Client: The target is a GYD domain-containing protein from Streptomyces: MGKWIVVAQYGKGETYFTEVLRRLTGTRDEALEALRAATLTYGAPMREKWREVYRFPGGDSYLVIVKGAVSLTEYRIGIAEKVWDSNDPAVAKAVDASEGTYQDTPPAG

The starting antibody Fv, numbered sequentially along each chain, is: VH: QVQLVQSGAEVKKPGASVKVSCKASGYTFLRSNMNWVRQAPGQGLEWMGEIRIGDGKTYYDEKFQGRVTMTRDTSISTAYMELSRLRSDDTAVYYCAREIFTRESDDYYWGQGTTVTVSS VL: DIQMTQSPSFLSASVGDRVTITCRASQSEESEGAWYQQKPEKAPKRLIYKYSNLDSGVPSRFSGSGSGTEFTLTISSLQPEDFATYYCQQESDEGDTFGQGTKLEIK

In silico complex, binder last:
Amino acid sequence: MGKWIVVAQYGKGETYFTEVLRRLTGTRDEALEALRAATLTYGAPMREKWREVYRFPGGDSYLVIVKGAVSLTEYRIGIAEKVWDSNDPAVAKAVDASEGTYQDTPPAG
Amino acid sequence: QVQLVQSGAEVKKPGASVKVSCKASGYTFLRSNMNWVRQAPGQGLEWMGEIRIGDGKTYYDEKFQGRVTMTRDTSISTAYMELSRLRSDDTAVYYCAREIFTRESDDYYWGQGTTVTVSS
Amino acid sequence: DIQMTQSPSFLSASVGDRVTITCRASQSEESEGAWYQQKPEKAPKRLIYKYSNLDSGVPSRFSGSGSGTEFTLTISSLQPEDFATYYCQQESDEGDTFGQGTKLEIK
Repeated sequence: MGKWIVVAQYGKGETYFTEVLRRLTGTRDEALEALRAATLTYGAPMREKWREVYRFPGGDSYLVIVKGAVSLTEYRIGIAEKVWDSNDPAVAKAVDASEGTYQDTPPAG
Repeated sequence: QVQLVQSGAEVKKPGASVKVSCKASGYTFLRSNMNWVRQAPGQGLEWMGEIRIGDGKTYYDEKFQGRVTMTRDTSISTAYMELSRLRSDDTAVYYCAREIFTRESDDYYWGQGTTVTVSS
Repeated sequence: DIQMTQSPSFLSASVGDRVTITCRASQSEESEGAWYQQKPEKAPKRLIYKYSNLDSGVPSRFSGSGSGTEFTLTISSLQPEDFATYYCQQESDEGDTFGQGTKLEIK
């Protein structure tokens, strides 16, 4: 059980966007299911002409290419686990208890 | 190479419906849309809508919403356009036009046209 | 909905002339323009897509320029086989719109 996001990253014109599509608490497999669902529908323009979905090695992120009537947009969509939250110390403690590796001493100076 | 062959001319009375077929032959690529465009006698071209061949999703011009239905049967490589509640100003040549996409380019192929005459 | 106006509606020119046809759209945010040639009794043929890209097999005397609310088709040296009606088109998320056409007659 962990806290996950499904996140999309893309450029549009001169602007770079990062968008959290979903937040969930669950297993990595549940997060991956949400990820796969998002790759099929995210970024759909009104007149979507075609969509291609490529999976990166490791299986936790995808390249999604979507053609609208006049647009061609490339998205990187992946999952990430929350491992630290300064407003919720229980997050780091839960990760450390399950993995034993994250709750490190902060970098010196 | 793609060839588009449309059904024959139709004569209809006002209030009826017409269904025009467009059969693709030759090798066709997966990424394609079928567009329908009409041309009244002595007039210009008018786009009616499109259907995505892969899954049948449609988008209609607002002028035809509620009167047009576009479908396809992938087993026989045929698209259809049905126009209902016909009026005399629906008299036109109806064209299918297939848009085939790749990421780098697209190609555009036209059928020969189907004349639909609406008269009382 | 988007209005498309071509000018001129009718054009008479001589072989060898340079001719220009202009298309104006009432709105054109996030749009792509195209140009079509139609000869009598024939289906249209696309000449130009994305404002300036020449379609396969189209002679290099045809060119397109501009974008958005105003774009043009130019024939640099008119040939006898260029007698036809020409249509502009604008494609957008809201649909496709054709201009009313320009009939080009060769003197």

Consultant: Every structure and binding effect here comes from computed models of the complex, not from measurement.

Client: What happens with heavy-chain p.Asn33Glu and p.Thr102Leu plus light-chain p.Asp93Thr?

Consultant: Predicted binding is about the same, so the start remains the parent, the best design so far. Heavy-chain Glu33 forms a salt bridge with target Lys49, which asparagine only grazes, but heavy-chain Glu99 loses its own bridge to that lysine. One probably just replaces the other. Neither of the other new residues makes a firm contact.

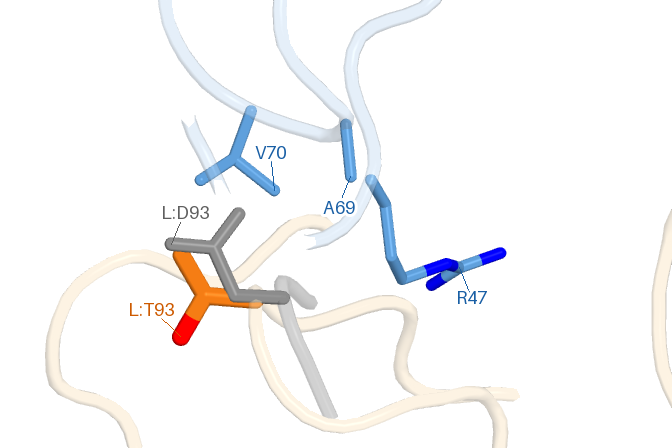
Light-chain p.Asp93Thr near target Arg47, Ala69 and Val70, with the old side chain gray, the new one orange and the target blue. Dashes in these pictures mark polar contacts in a single prediction; the description keeps to bonds found in a majority of the models.

Client: And heavy-chain p.Asn33Ser, p.Phe101Tyr and p.Arg103Glu?

Consultant: They give a comparable predicted binder and are not kept. On the heavy chain, Ser33 still only brushes target Lys49, while Tyr101 keeps phenylalanine's contact with target Trp50 but loses Lys49. Replacing heavy-chain Arg103 removes packing on Trp50 and a salt bridge to target Glu74. The contacts don't explain why this costs so little.

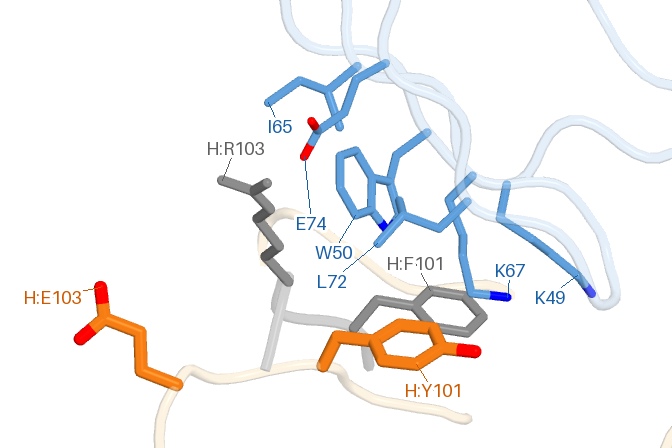
Heavy-chain p.Phe101Tyr and p.Arg103Glu with target Lys49, Trp50 and Glu74.

Client: What about heavy-chain p.Asn33Ile with light-chain p.Glu91Ile and p.Ser92Thr?

Consultant: This is a better predicted binder and becomes the parent. Heavy-chain Ile33 now rests against target Lys49, whose long hydrocarbon stem suits a nonpolar neighbor. Light-chain Ile91 gives up glutamate's salt bridges to target Arg47 and Lys49, while light-chain Thr92 preserves a backbone hydrogen bond to Arg47. Nearby, light-chain Asp93 gains hydrogen bonds to the backbone of target Ala69 and Val70. These gains may outweigh the lost bridges, but no single mutation can take the credit.

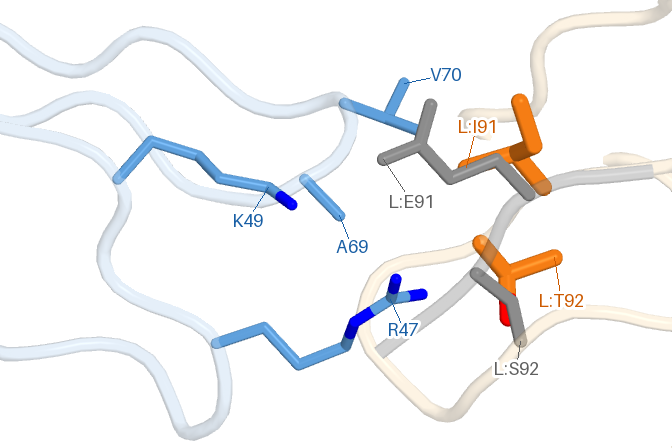
Light-chain p.Glu91Ile and p.Ser92Thr with target Arg47, Lys49, Ala69 and Val70.

Client: How do light-chain p.Glu32Asp and p.Asp96Phe fare?

Consultant: They make a poorer predicted binder. Light-chain position 32 lies against target Val70 with either acid, but light-chain Phe96 cannot replace aspartate's salt bridge to target Arg47. Losing that charge pair is a plausible cause.

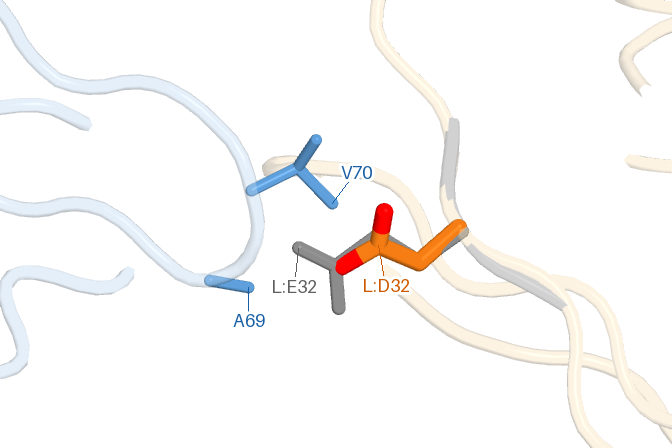
Light-chain p.Glu32Asp beside target Ala69 and Val70.

Client: What comes of heavy-chain p.Glu50Arg and p.Phe101Met?

Consultant: Neither a better nor a poorer predicted binder, so the parent stays. Heavy-chain Arg50 loses the salt bridges to target Arg47 and Lys49, and sits against Met46 and the like-charged Arg47. The pose shifts, with heavy-chain Met101 covering target Arg47 through Lys49 instead of Lys49 and Trp50. New hydrogen bonds from heavy-chain Arg52 to the backbone of target Pro45 and Met46 may compensate.

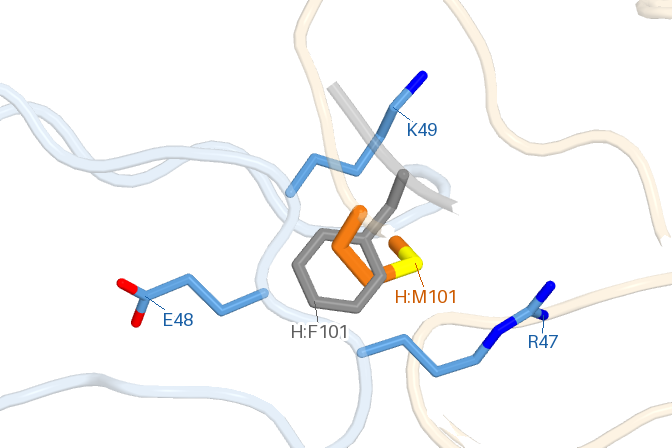
Heavy-chain p.Phe101Met with target Arg47, Glu48 and Lys49, the old binder overlaid on the new pose.

Client: And heavy-chain p.Arg52Asp with light-chain p.Asp96Thr?

Consultant: Predicted binding holds level, and the parent is unchanged. Heavy-chain Asp52 loses arginine's salt bridge and hydrogen bond to target Glu48, while light-chain Glu32 gains a bridge to target Lys67. Light-chain Thr96 holds target Arg47 by a hydrogen bond instead of a salt bridge, suggesting that a polar group can serve where phenylalanine may not.

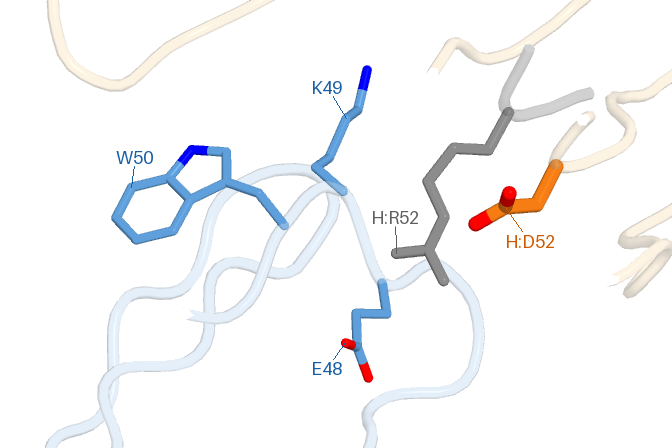
Heavy-chain p.Arg52Asp near target Glu48, Lys49 and Trp50.

Client: What do heavy-chain p.Lys57Val and light-chain p.Asp93Met do?

Consultant: They yield a similar predicted binder and are set aside. Heavy-chain Val57 loses only glancing contacts. Light-chain Met93 loses aspartate's hydrogen bonds to target Ala69, Val70 and Ser71, so those bonds appear dispensable in this setting.

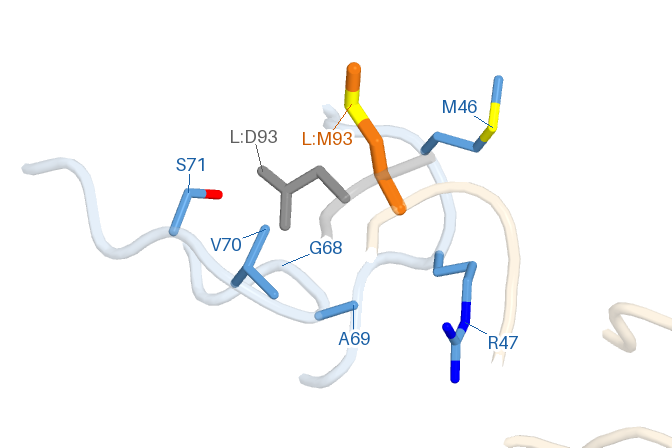
Light-chain p.Asp93Met beside target Ala69, Val70 and Ser71.

Client: How about heavy-chain p.Glu99Asp with light-chain p.Glu30Tyr and p.Gly95Thr?

Consultant: The prediction is essentially unchanged, as is the parent. Heavy-chain Asp99, though shorter, still pairs with target Lys49, and light-chain Tyr30 remains peripheral. Light-chain Thr95 adds a backbone hydrogen bond to target Arg47, perhaps offset by heavy-chain Glu50 losing its bridge to Lys49.

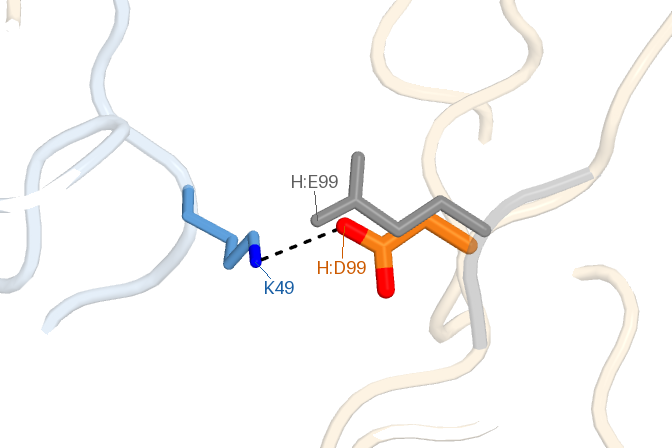
Heavy-chain p.Glu99Asp with target Lys49.

Client: What follows from heavy-chain p.Phe101Glu and p.Tyr108Thr plus light-chain p.Gly33Ala?

Consultant: A better predicted binder results, and all three mutations carry forward. Heavy-chain Glu101 keeps phenylalanine's packing on target Lys49 and Trp50 and adds a salt bridge to target Lys67. Light-chain Glu32 also pairs with Lys67, and heavy-chain Lys57 hydrogen-bonds to the backbone of target Pro45. Matching the charge of Lys67 may help, although the other two mutations, without steady contacts, could act indirectly.

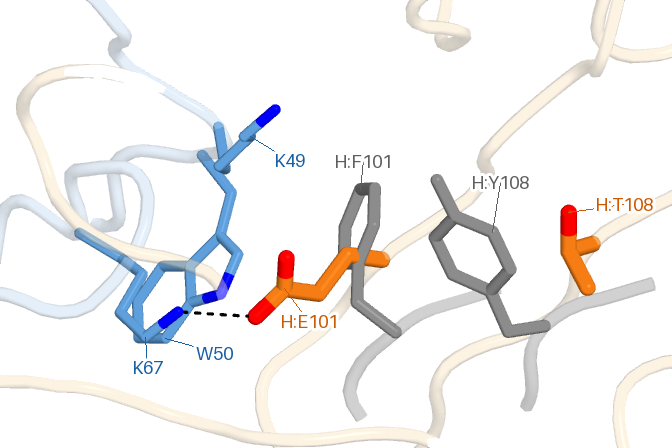
Heavy-chain p.Phe101Glu and p.Tyr108Thr with target Lys49, Trp50 and Lys67.

Client: And heavy-chain p.Lys57Val with light-chain p.Glu32Arg and p.Asp93His?

Consultant: Against the new parent, that is a poorer predicted binder. Light-chain Arg32 bonds to the backbone of target Val70 but, being positive, cannot pair with target Lys67. The hydrogen bonds from heavy-chain Lys57 and light-chain Asp93 also vanish. Since an earlier parent tolerates replacing those two, the charge reversal is a reasonable suspect.

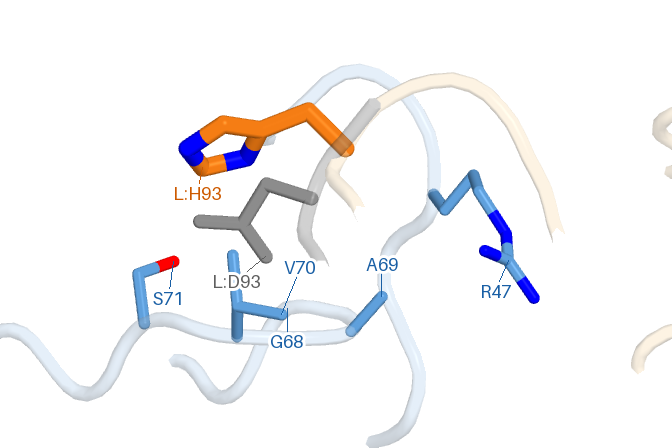
Light-chain p.Asp93His near target Ala69, Val70 and Ser71.

Client: What about heavy-chain p.Thr108Asp with light-chain p.Ile91Lys and p.Gly95Leu?

Consultant: This step produces a poorer predicted binder. None of these positions has a firm contact before or after, but heavy-chain Arg52 loses its bridge to target Glu48, and heavy-chain Lys57 its bond to target Pro45. Added positive charge or bulk near target Arg47 may unsettle the wider interface.

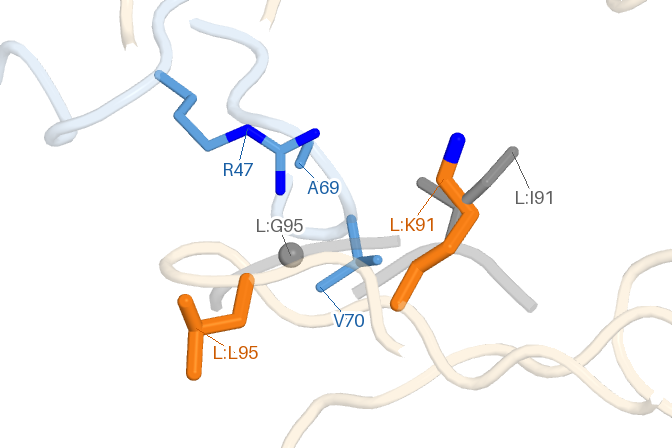
Light-chain p.Ile91Lys and p.Gly95Leu with target Arg47, Ala69 and Val70.

Client: How do heavy-chain p.Arg103Val and light-chain p.Ser31Lys compare?

Consultant: The parent is the better predicted binder. Its heavy-chain Arg103 lies against target Trp50 and pairs with target Glu52, whereas valine does neither. Light-chain position 31 only skims target Val70 either way. Heavy-chain Glu101 also loses its packing, and light-chain Glu32 its bridge to target Lys67, so the cost may be spread out.

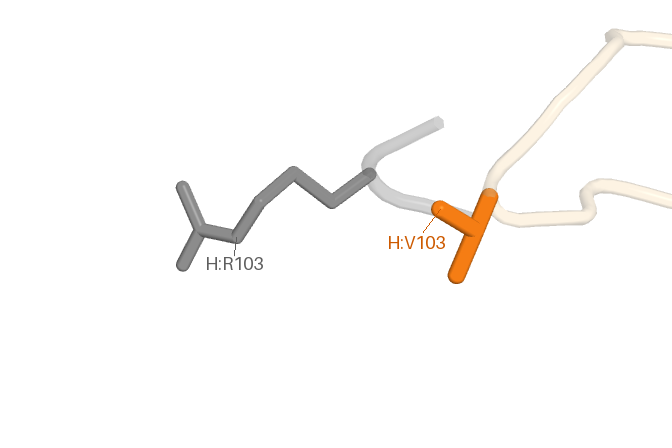
Heavy-chain p.Arg103Val, the old binder overlaid on the new pose, with no target residue close enough to draw.

Client: And heavy-chain p.Arg103Tyr with light-chain p.Glu32Arg and p.Gly95His?

Consultant: Together they give a poorer predicted binder. Heavy-chain Tyr103 retains contact with target Trp50 but has no charge for Glu52, and light-chain Arg32 again forfeits the bridge to target Lys67. A new backbone hydrogen bond from light-chain His95 to target Arg47 apparently cannot make up for this.

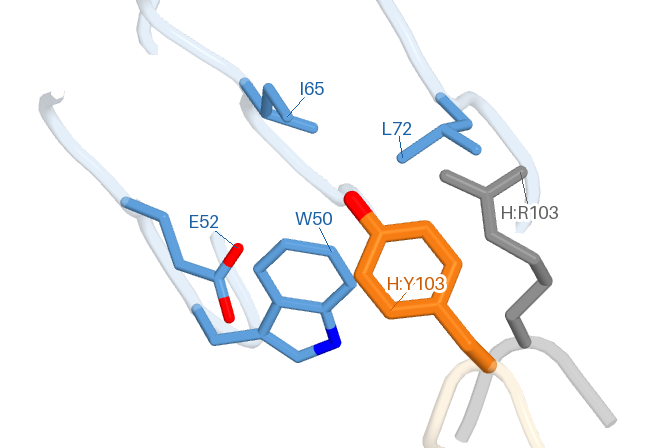
Heavy-chain p.Arg103Tyr with target Trp50 and Glu52, the old binder overlaid on the new pose.

Client: What happens with heavy-chain p.Leu30Ile, p.Glu101Tyr and p.Arg103Asp?

Consultant: Predicted binding roughly matches that of the parent, which stays. Heavy-chain Asp103 loses target Trp50 and Glu52, both bridges to target Lys67 go, and heavy-chain position 30 remains out of contact. Heavy-chain Tyr101 spreads across target Lys49, Trp50 and Lys67, so aromatic packing may stand in for charge pairing.

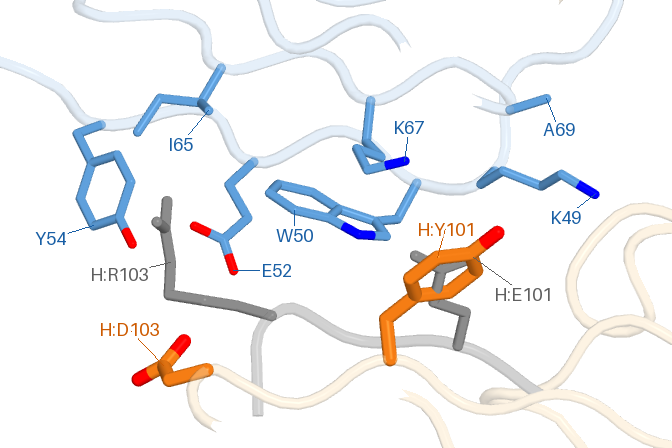
Heavy-chain p.Glu101Tyr and p.Arg103Asp with target Lys49, Trp50, Glu52 and Lys67.

Client: How about heavy-chain p.Arg52Tyr and p.Glu99Tyr?

Consultant: That pair makes a poorer predicted binder. Heavy-chain Tyr52 loses arginine's hold on target Glu48, and heavy-chain Tyr99 loses the packing and salt bridge with target Lys49. Neither ring finds a firm contact in return, which probably explains the decline.

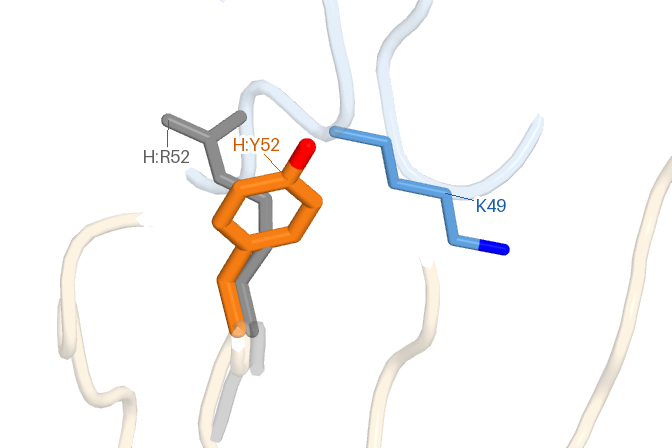
Heavy-chain p.Arg52Tyr near target Lys49, the old binder overlaid on the new pose.

Client: And heavy-chain p.Glu50Trp with light-chain p.Ile91Gln?

Consultant: Also a poorer predicted binder. Heavy-chain Trp50 leans on target Met46 and Arg47 but sacrifices the bridges to Arg47 and Lys49. Light-chain Gln91 engages both basic residues more closely than isoleucine does, yet heavy-chain Trp47 loses target Arg47 and heavy-chain Arg52 its bridge to target Glu48. The bulky new ring may disturb its neighbors.

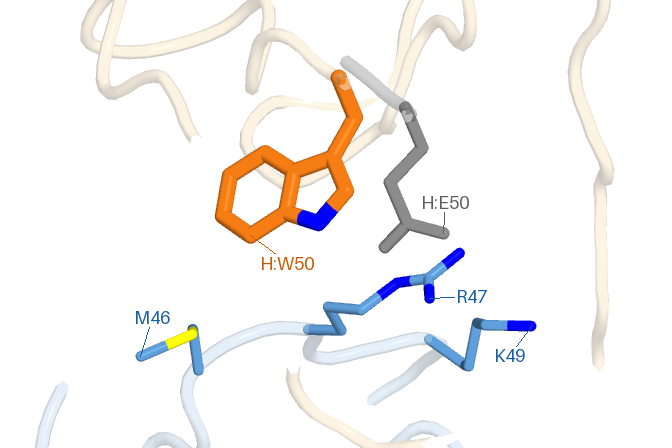
Heavy-chain p.Glu50Trp with target Met46, Arg47 and Lys49.

Client: What do heavy-chain p.Leu30Thr and p.Gly54Ser do?

Consultant: They give a better predicted binder, and both are kept. Neither position touches the target steadily before or after, so the contacts don't explain the gain.

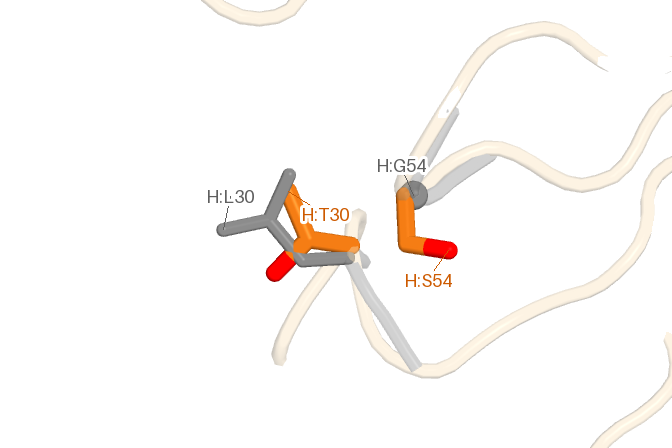
Heavy-chain p.Leu30Thr and p.Gly54Ser, with no target residue close enough to draw.

Client: Which design is best overall?

Consultant: The one from that step. It carries heavy-chain p.Leu30Thr, p.Asn33Ile, p.Gly54Ser, p.Phe101Glu and p.Tyr108Thr, with light-chain p.Gly33Ala, p.Glu91Ile and p.Ser92Thr. It is a far better predicted binder than the start, with moderate confidence in its modelled interface. Its sequence is: VH: QVQLVQSGAEVKKPGASVKVSCKASGYTFTRSIMNWVRQAPGQGLEWMGEIRISDGKTYYDEKFQGRVTMTRDTSISTAYMELSRLRSDDTAVYYCAREIETRESDDTYWGQGTTVTVSS VL: DIQMTQSPSFLSASVGDRVTITCRASQSEESEAAWYQQKPEKAPKRLIYKYSNLDSGVPSRFSGSGSGTEFTLTISSLQPEDFATYYCQQITDEGDTFGQGTKLEIK

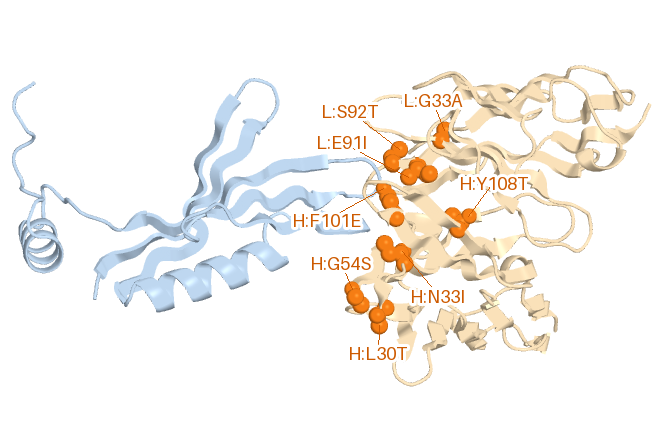
The final complex, target pale blue and binder pale orange, with side chains that differ from the start as orange spheres.

Client: What does this target want from a binder?

Consultant: The predictions favor acids around its basic residues: heavy-chain Glu50 and light-chain Asp96 for target Arg47, heavy-chain Glu50 and Glu99 for target Lys49, and heavy-chain Glu101 and light-chain Glu32 for target Lys67. Heavy-chain Arg52 and Arg103 complement target Glu48 and Glu52.

Packing supports these pairs, with heavy-chain Ile33 on target Lys49, heavy-chain Trp47 and Tyr59 on target Arg47, and heavy-chain positions 101 and 103 on target Trp50. Heavy-chain Lys57 and light-chain Thr92 and Asp93 add hydrogen bonds to the target's loops.

Not every salt bridge is needed: the best design has isoleucine at light-chain 91, and some combinations tolerate losing heavy-chain Glu50, Arg52 or Arg103. The predictions disfavor combinations with a positive charge at light-chain 32 or 91, or an aromatic ring replacing the acid at heavy-chain 50, heavy-chain 99 or light-chain 96. Because every step combines mutations, each of these preferences remains an inference.